# Fitting a minibinder to FtsE

The binder covers a largely helical surface of FtsE, a cell division ATP-binding protein from Nitrospirota. This surface includes an arginine-rich stretch and a hydrophobic patch bordered by positive charges.

Target sequence: MIQLNNVTKVYNGIPVLENFTAKIDKGEFVFICGPTGSGKSTLLKLIFCEEVPDSGQIIFQDEDISDINRSRIPYIRRSIGFVFQDSRLLLHKTVYDNISIVLRVTGFSWKDTENRVKETLRLVGMEDRIYAVSKELSGGEQQKVAISRAIVKDPLVLLADEPTGNLDSKSALEIFQILEKVNKTGTTIVIATHDYDIVNKMKKKVISLENAQRA

Starting binder, 94 residues: SRLEELVKLLEKLKEELKEGAASEKAFEKVKKEAEKYLKKFKEEVEEEGEEKDEDNILIRYILEIVVDAAEIQQGLDEESLAFWIKKLRRKLAQ

Predicted complex (target, then binder):
């Protein structure tokens, strides 16, 4: 699914990733672990084609995306769902509105959109809140909606950047359990986190980044 | 016409996403431009009392979903914009 071969990324003369090599197979559930500033977010941005490596090779589904043609980036990104630490919901809009936007902007019918949103909300346990205004949700509930939005288009890969960094331990566990459910449907899961306690408990594949001395 | 103006805007936004499709900055620029147009459009339509015109309803719908999709930085890309441009051009040909 994803392969990084000797990938280096440098910001302002400082290597954030240096000769980094890793492989993530289709259907895996993988933690990317390391302290703040160790390059976790940079690694996800490289996979998402938001950043370009300074050297090395990145392969996504047998396509080299290291120096990808700009016209190919949207096709790569359609296969990738992305979950941010701060959820990035439209807080004045309902749960339904927030999830449905990614389908409506591509021209899905109202009926098909509603059916997909409901199905996705059942997966994350939020179907009873479908018409709640998003600002009224807890932080954990907001992240469940953000996960729903990221998966409603049926991506091959879900990238999550510190998806529980703003949540208490109980809510964090719920989010990781939801991500396990999503993985069981066949979606490849890649989570950047520094929550070592959860990583140890879940017994999933771990890719450790080297400690950043300046972080 | 407003439909023709919307097509020109969407073509511009499509090109901006193409050039900066890898970045948050591109989506922020697209959102700002779409919001500016949407605000001007709403003011003109309200001032002229044309909120219920079929074309204006469609224009508002498209602009609102473009603004929202750009804000969350998901679902909006060259292909989704091309879909709406094609739909609008078919409507203009009628």
């Amino acid at each position: 699914m994803i392969q990084l071969n000797n990938v280096t990324k440098v910001y302002n003369g400082i290597p954030v990733l240096e000769n980094f090599t890793a492989k993530i197979d289709k259907g895996e559930f993988v933690f990317i672990c390391g302290p703040t500033g160790s390059g976790k977010s940079t690694l996800l941005k490289l996979i998402f084609c938001e950043e370009v490596p300074d050297s090395g090779q990145i392969i996504f589904q047998d396509e080299d995306i290291s120096d990808i043609n700009r016209s190919r980036i949207p096709y790569i990104r359609r296969s990738i769902g992305f979950v941010f630490q701060d959820s990035r919901l439209l807080l004045h809009k309902t749960v339904y509105d927030n999830i449905s936007i990614v389908l409506r902007v591509t021209g899905f019918s109202w009926k098909d959109t509603e059916n997909r949103v409901k199905e996705t909300l059942r997966l994350v346990g939020m179907e009873d809140r479908i018409y709640a205004v998003s600002k009224e949700l807890s932080g954990g509930e907001q992240q469940k909606v953000a996960i729903s939005r990221a998966i409603v288009k049926d991506p091959l890969v879900l990238l999550a950047d510190e998806p529980t960094g703003n949540l208490d331990s109980k809510s964090a566990l719920e989010i990781f359990q939801i991500l396990e459910k999503v993985n069981k449907t066949g979606t490849t899961i890649v989570i950047a986190t520094h929550d070592y306690d959860i990583v140890n408990k879940m017994k999933k594949k771990v890719i450790s980044l080297e400690n950043a001395q300046r972080a | 016409s407003r439909l023709e103006e919307l097509v020109k805007l969407l073509e511009k936004l499509k090109e901006e996403l193409k050039e900066g499709a890898a970045s948050e900055k591109a989506f922020e620029k697209v959102k700002k431009e779409a919001e500016k147009y949407l605000k001007k459009f709403k003011e003109e339509v309200e001032e002229e009392g044309e909120e219920k015109d079929e074309d204006n309803i469609l224009i508002r719908y498209i602009l609102e979903i473009v603004v929202d999709a750009a804000e969350i930085q998901q679902g909006l890309d060259e292909e989704s914009l091309a879909f709406w441009i094609k739909k609008l051009r078919r409507k203009l040909a009628q």

The loop after binder helix 1 meets target R70 and R77, helix 3 covers target L90, I101 and V105, and helix 4 reaches target P74, R78 and T106. All structures and outcomes here are computed predictions that have not been checked by experiment.

Substitutions always refer to the binder. Each design is compared with the parent sequence, meaning the best one so far.

## A22N/S80E

Problem: Is A22N/S80E something I'd regret ordering, binding-wise?

Solution: Probably; predicted binding gets worse. In the binder loop, N22 keeps alanine's backbone hydrogen bond to target R77 and adds contact with I73. On helix 4, position 80 shifts from target T106 to V105, while binder I65 and A69 lose V105. A charge beside this hydrophobic patch may be disruptive, though neither substitution is tested alone. Both are dropped.

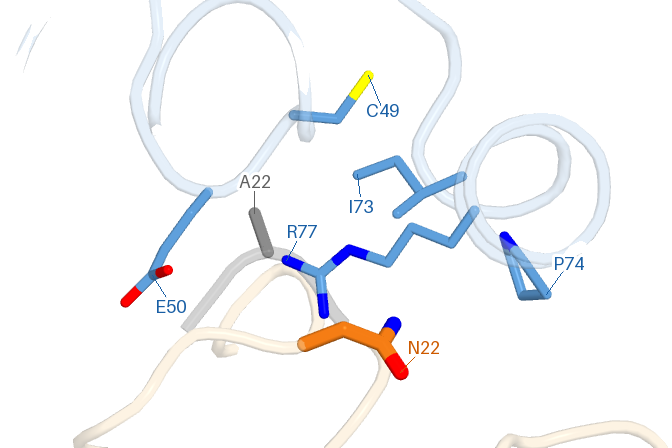
A22N, with the old side chain gray, the new one orange, and target residues including I73 and R77 blue. These views use one predicted model apiece and draw its polar contacts as dashes; the description keeps to bonds found in a majority of the models.

## A69Q/E78I

Problem: Should A69Q/E78I be considered a gain-of-binding variant?

Solution: No, it is predicted to lose heavily. On binder helix 3, A69 rests against target V105, whereas Q69 hydrogen-bonds to the backbone of target I101. On helix 4, I78 keeps target P74 and adds S71. Binder I65 and I72 both lose target I101, suggesting that the longer glutamine crowds its neighbours. The parent sequence stays.

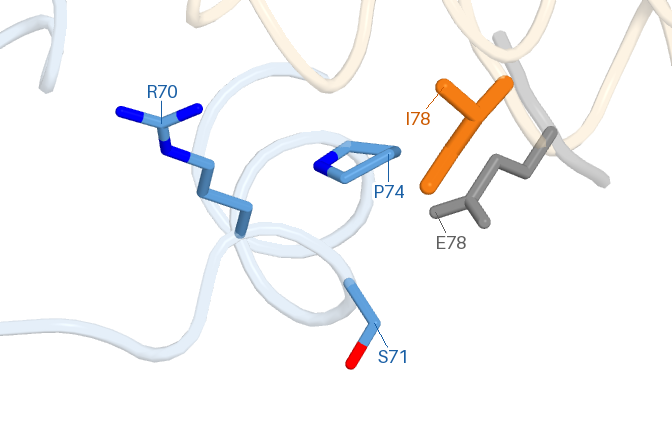
E78I with target R70, S71 and P74.

## D68T/Q74H

Problem: How should D68T/Q74H affect complex formation?

Solution: Complex formation is predicted to be strongly disfavoured, and the binder cannot be placed reliably. In the parent sequence, D68 on helix 3 forms a salt bridge with target K93, and loop residue Q74 hydrogen-bonds to the backbone of target F82. Neutral threonine cannot supply that charge pair, a possible cause, but histidine may contribute too. Neither is kept.

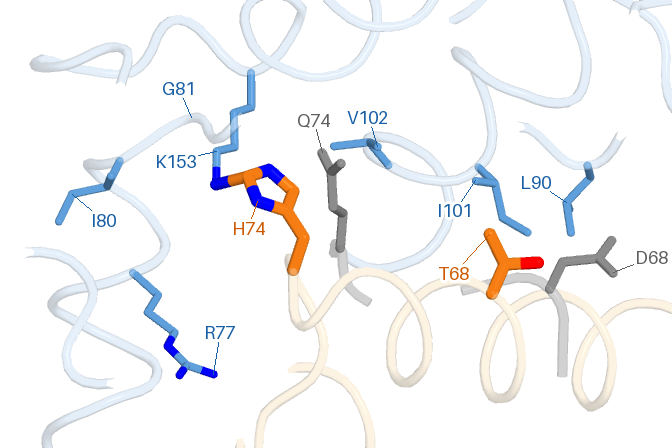
D68T/Q74H with target residues including L90, I101 and V102.

## Q74I/D77W

Problem: With Q74I/D77W, is binding tightened or loosened?

Solution: Loosened, going by the prediction. In the loop before binder helix 4, I74 exchanges the hydrogen bond to target F82 for packing against V102 and R149. Binder W77 lies against target P74, R77 and R78 but lacks aspartate's salt bridge to R78. The added hydrophobic contact apparently fails to repay the lost polar interactions, and the pair is discarded.

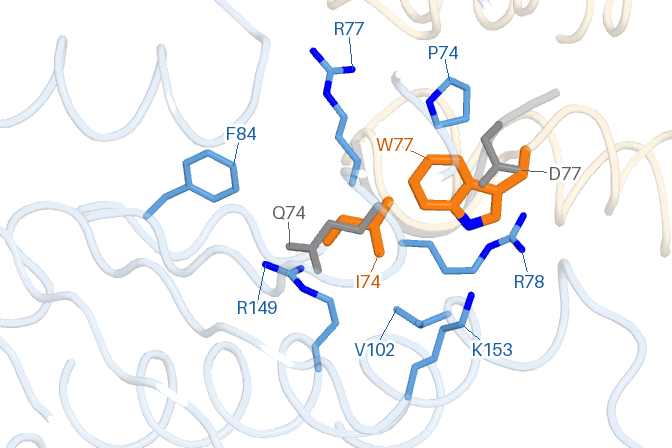
Q74I/D77W with target residues including P74, R78, V102 and R149.

## R90K

Problem: Does R90K confer improved recognition of the target?

Solution: Yes, predicted recognition improves. Both side chains are positive, and neither steadily touches the target from this site on binder helix 4. Elsewhere, polar links to target R77, F82 and R88 are lost, so the contacts do not explain the gain. R90K joins the parent sequence.

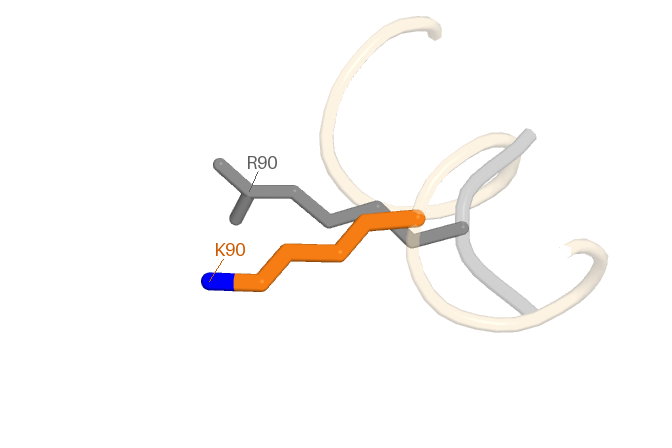
R90K, with no target residue near enough to draw.

## A21I/Y61S

Problem: Would I regret ordering A21I/Y61S?

Solution: Probably, as binding is expected to weaken. In the binder loop, I21 keeps target R70, reaches I73 and makes a backbone hydrogen bond to R77. On helix 3, the small S61 gives up tyrosine's contact with target R104, and binder A69 also loses target V105. These losses may outweigh the loop's gains. Neither substitution is retained.

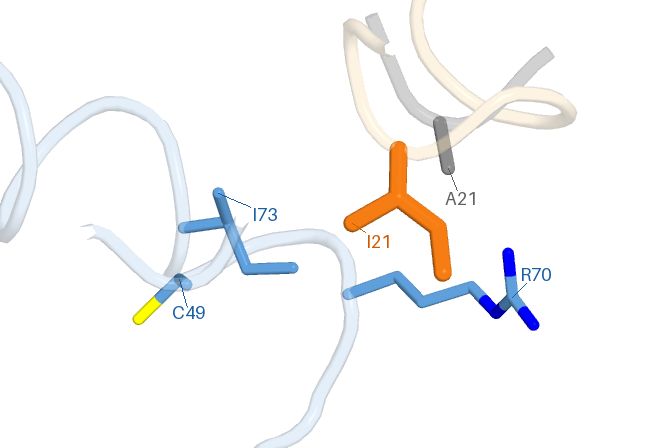
A21I with target C49, R70 and I73.

## A21P/E71K

Problem: Does A21P/E71K count as a gain-of-binding variant?

Solution: No, predicted binding is about the same. Binder loop position 21 trades contact with target R70 for a glancing touch on R77. On helix 3, K71 leans on target L90 as glutamate does, suggesting that this contact depends more on the carbon chain than on its charge. The parent sequence stands.

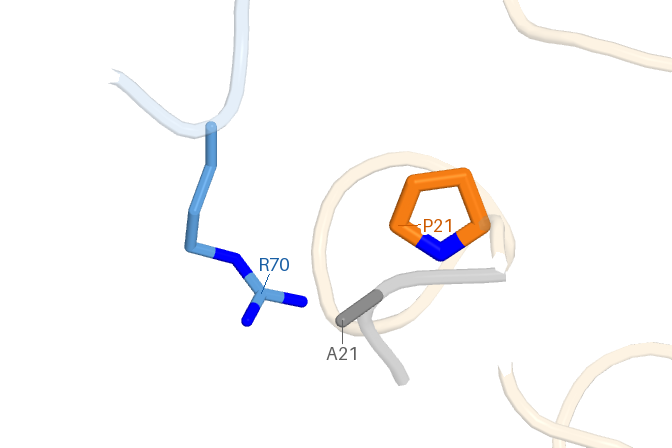
A21P with target R70.

## Q74W/E79Y

Problem: What does Q74W/E79Y do to complex formation?

Solution: It is predicted to leave it essentially unaffected. Binder Q74 only grazes the target in this parent sequence, whereas W74 spreads over target F48, I80, G81, F82 and V102. On helix 4, Y79 loses glutamate's salt bridge to target R78 and hydrogen-bonds to the backbone of target S71. Gains and losses may cancel, and the pair is not adopted.

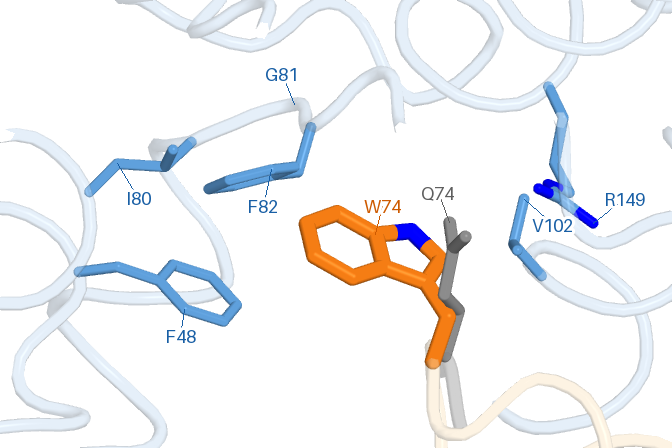
Q74W with target residues including F48, F82 and V102.

## A21G

Problem: Does A21G tighten or loosen binding?

Solution: It loosens it greatly, by the look of the model. Without alanine's methyl group, which rests on target R70, this loop position only brushes R70 and I73. Neighbouring loop residues gain contacts, but binder I65, A69 and I72 lose target R104, V105 and I101, respectively. Glycine's flexibility may let this particular binder settle less snugly. The design is set aside.

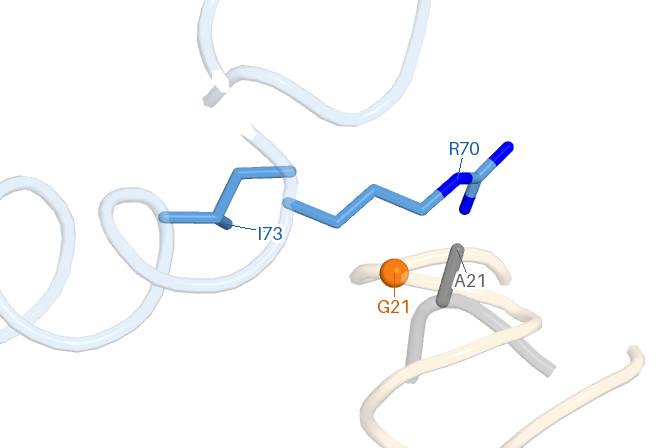
A21G with target R70 and I73.

## I72W/D77Y

Problem: Does I72W/D77Y improve recognition of the target?

Solution: No, predicted recognition worsens sharply, with no dependable bound arrangement. In the parent sequence, I72 on helix 3 nestles among target L90, I101 and R149, and loop residue D77 pairs with target R78. Tryptophan may be too bulky, and tyrosine lacks the negative charge, but their effects cannot be separated. Both are rejected.

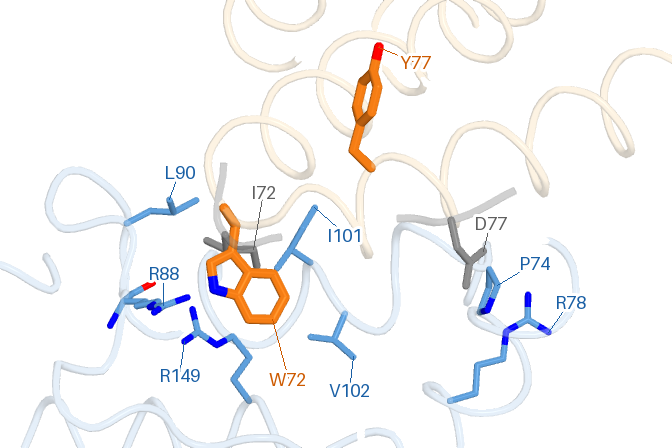
I72W/D77Y with target residues including R78, L90, I101 and R149.

## I72D

Problem: As far as binding goes, is I72D an order I'd regret?

Solution: Probably; predicted binding is far worse, and the binder's placement becomes uncertain. Aspartate puts a charge where isoleucine meets hydrophobic target L90 and I101. Stripping water from that charge is presumably costly, even with target R149 nearby. The binder keeps I72.

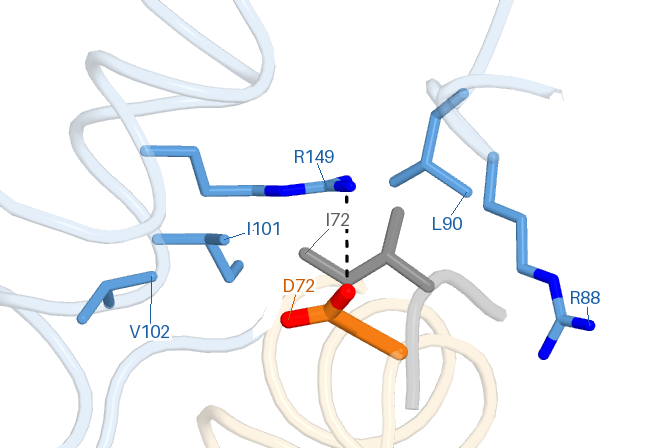
I72D with target residues including L90, I101 and R149.

## Q74E/W84S

Problem: Is Q74E/W84S a gain-of-binding variant?

Solution: No, a large loss is predicted, and no trustworthy complex emerges. Binder loop residue Q74 only skims the target, while W84 on helix 4 hydrogen-bonds to the backbone of target V105. Serine may be too short to replace it, although this design cannot assign the loss to either substitution. The parent sequence is unchanged.

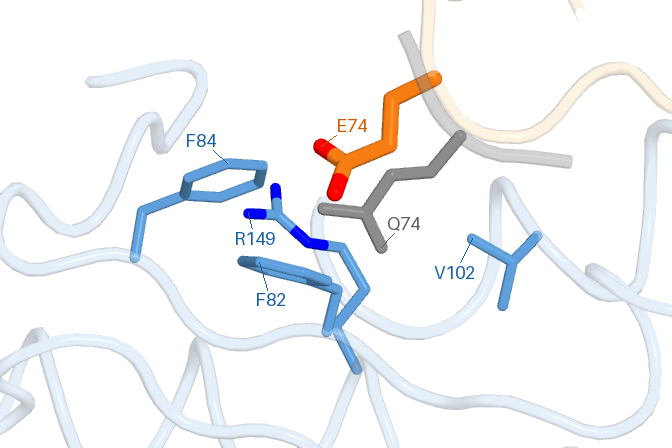
Q74E laid onto the parent sequence's pose, with target F82, F84, V102 and R149.

## I65L/Q74E

Problem: What outcome would you predict for complex formation with I65L/Q74E?

Solution: Complex formation is predicted to be favoured. On binder helix 3, L65 keeps isoleucine's contacts with target I101, R104 and V105. In the loop, E74 replaces glutamine's faint contacts with packing against target V102 and a salt bridge to K153. Leucine's shape, the charge pair or both could be responsible. Both enter the parent sequence.

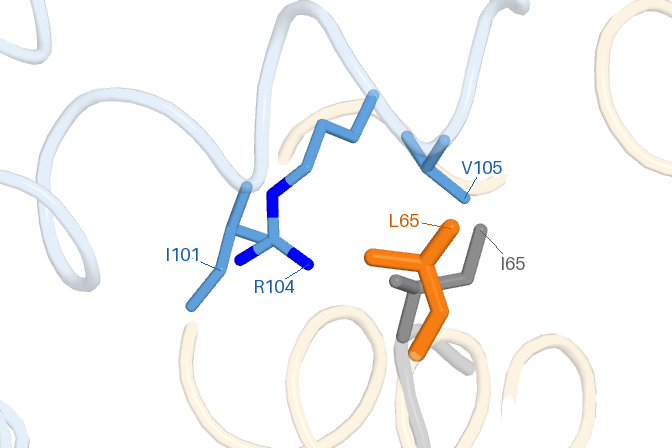
I65L with target I101, R104 and V105.

## F83Y

Problem: With F83Y, is binding tighter or looser?

Solution: Seemingly neither, as modelled. Either ring on binder helix 4 lies against target G107, and tyrosine's hydroxyl appears to add nothing useful. The binder retains F83.

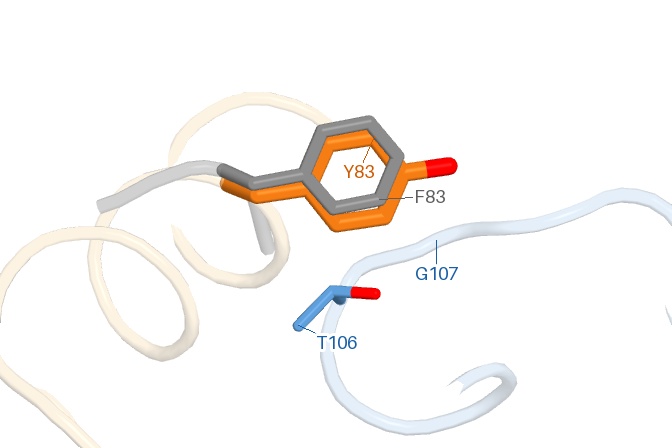
F83Y with target T106 and G107.

## A21G/A22L

Problem: Does A21G/A22L give better recognition of the target?

Solution: Yes, recognition is predicted to improve. In the binder loop, G21 again has only faint contacts in place of alanine's packing on target R70. Binder L22 keeps the backbone hydrogen bond to target R77 and lays its larger hydrophobic side chain across I73, P74 and R77. Since A21G alone fares badly in an earlier parent sequence, leucine plausibly helps, perhaps with glycine making room, but A22L is not tested alone. Both are carried forward.

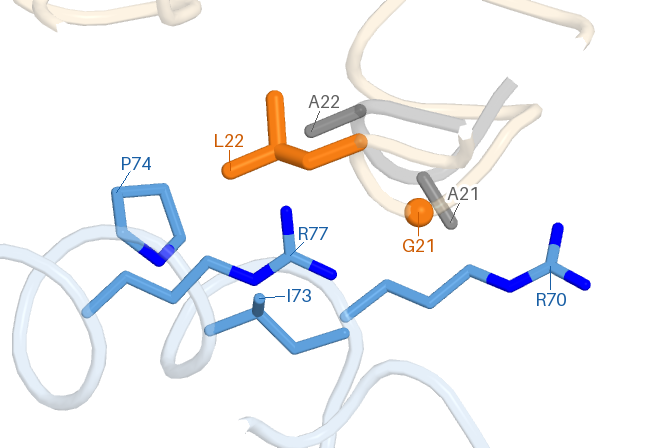
A21G/A22L with target R70, I73, P74 and R77.

## F27W/E74D

Problem: Would ordering F27W/E74D be cause for regret?

Solution: Not really; predicted binding is about unchanged. On binder helix 2, either aromatic residue scarcely reaches target R77. Binder D74 contacts target V102 and forms a salt bridge with K153, which E74 no longer does in this parent sequence. Meanwhile, binder L22 loses target I73 and binder E79 loses target Y75, possibly offsetting the gain. The pair is not kept.

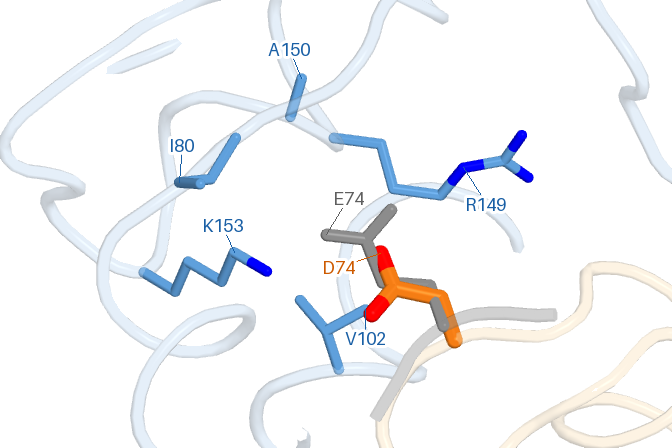
E74D with target residues including V102, R149 and K153.

## L65A

Problem: Should L65A be classed as a gain-of-binding variant?

Solution: No, predicted binding falls steeply. On binder helix 3, alanine still touches target R104 but no longer reaches I101 or V105. New hydrogen bonds from binder Y61 do not rescue it, suggesting that this patch needs a larger hydrophobic side chain. L65 stays.

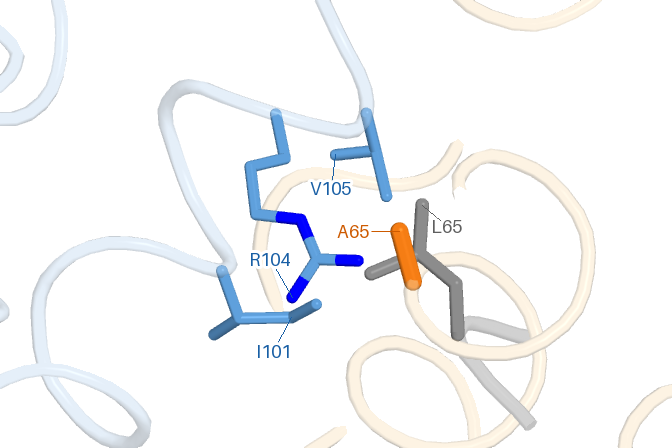
L65A with target I101, R104 and V105.

## What the predictions favour

The best design carries A21G/A22L/I65L/Q74E/R90K. It is predicted to bind far better than the start, with a confidently modelled interface.

Final sequence: SRLEELVKLLEKLKEELKEGGLSEKAFEKVKKEAEKYLKKFKEEVEEEGEEKDEDNILIRYILELVVDAAEIQEGLDEESLAFWIKKLRKKLAQ

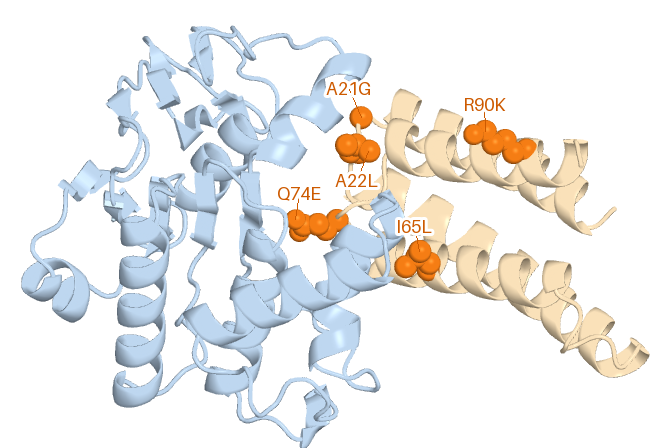
The final complex, with the target pale blue, the binder pale orange and side chains that differ from the start as orange spheres.

The predictions favour medium-sized aliphatic side chains at binder positions 65 and 72, covering target L90, I101 and V105, with a small alanine between them at 69. They also favour leucine at binder position 22, alongside G21, against target I73, P74 and R77.

Around these contacts, the preferred design matches the target's positive charges with acids: binder D68 with target K93, and binder D77 and E79 with target R78. It also keeps binder W84 bonded to the backbone of target V105. The case for each is tentative, since all are altered only in paired substitutions. Binder positions 71, 74, 79 and 83 accept some variation.

The predictions argue most directly against shrinking binder position 65 to alanine, placing aspartate at 72, or introducing G21 alone. Less certainly, they discourage extra bulk at 69 or 72, glutamate at 80, serine at 61 or 84, and removal of the acids at 68 and 77.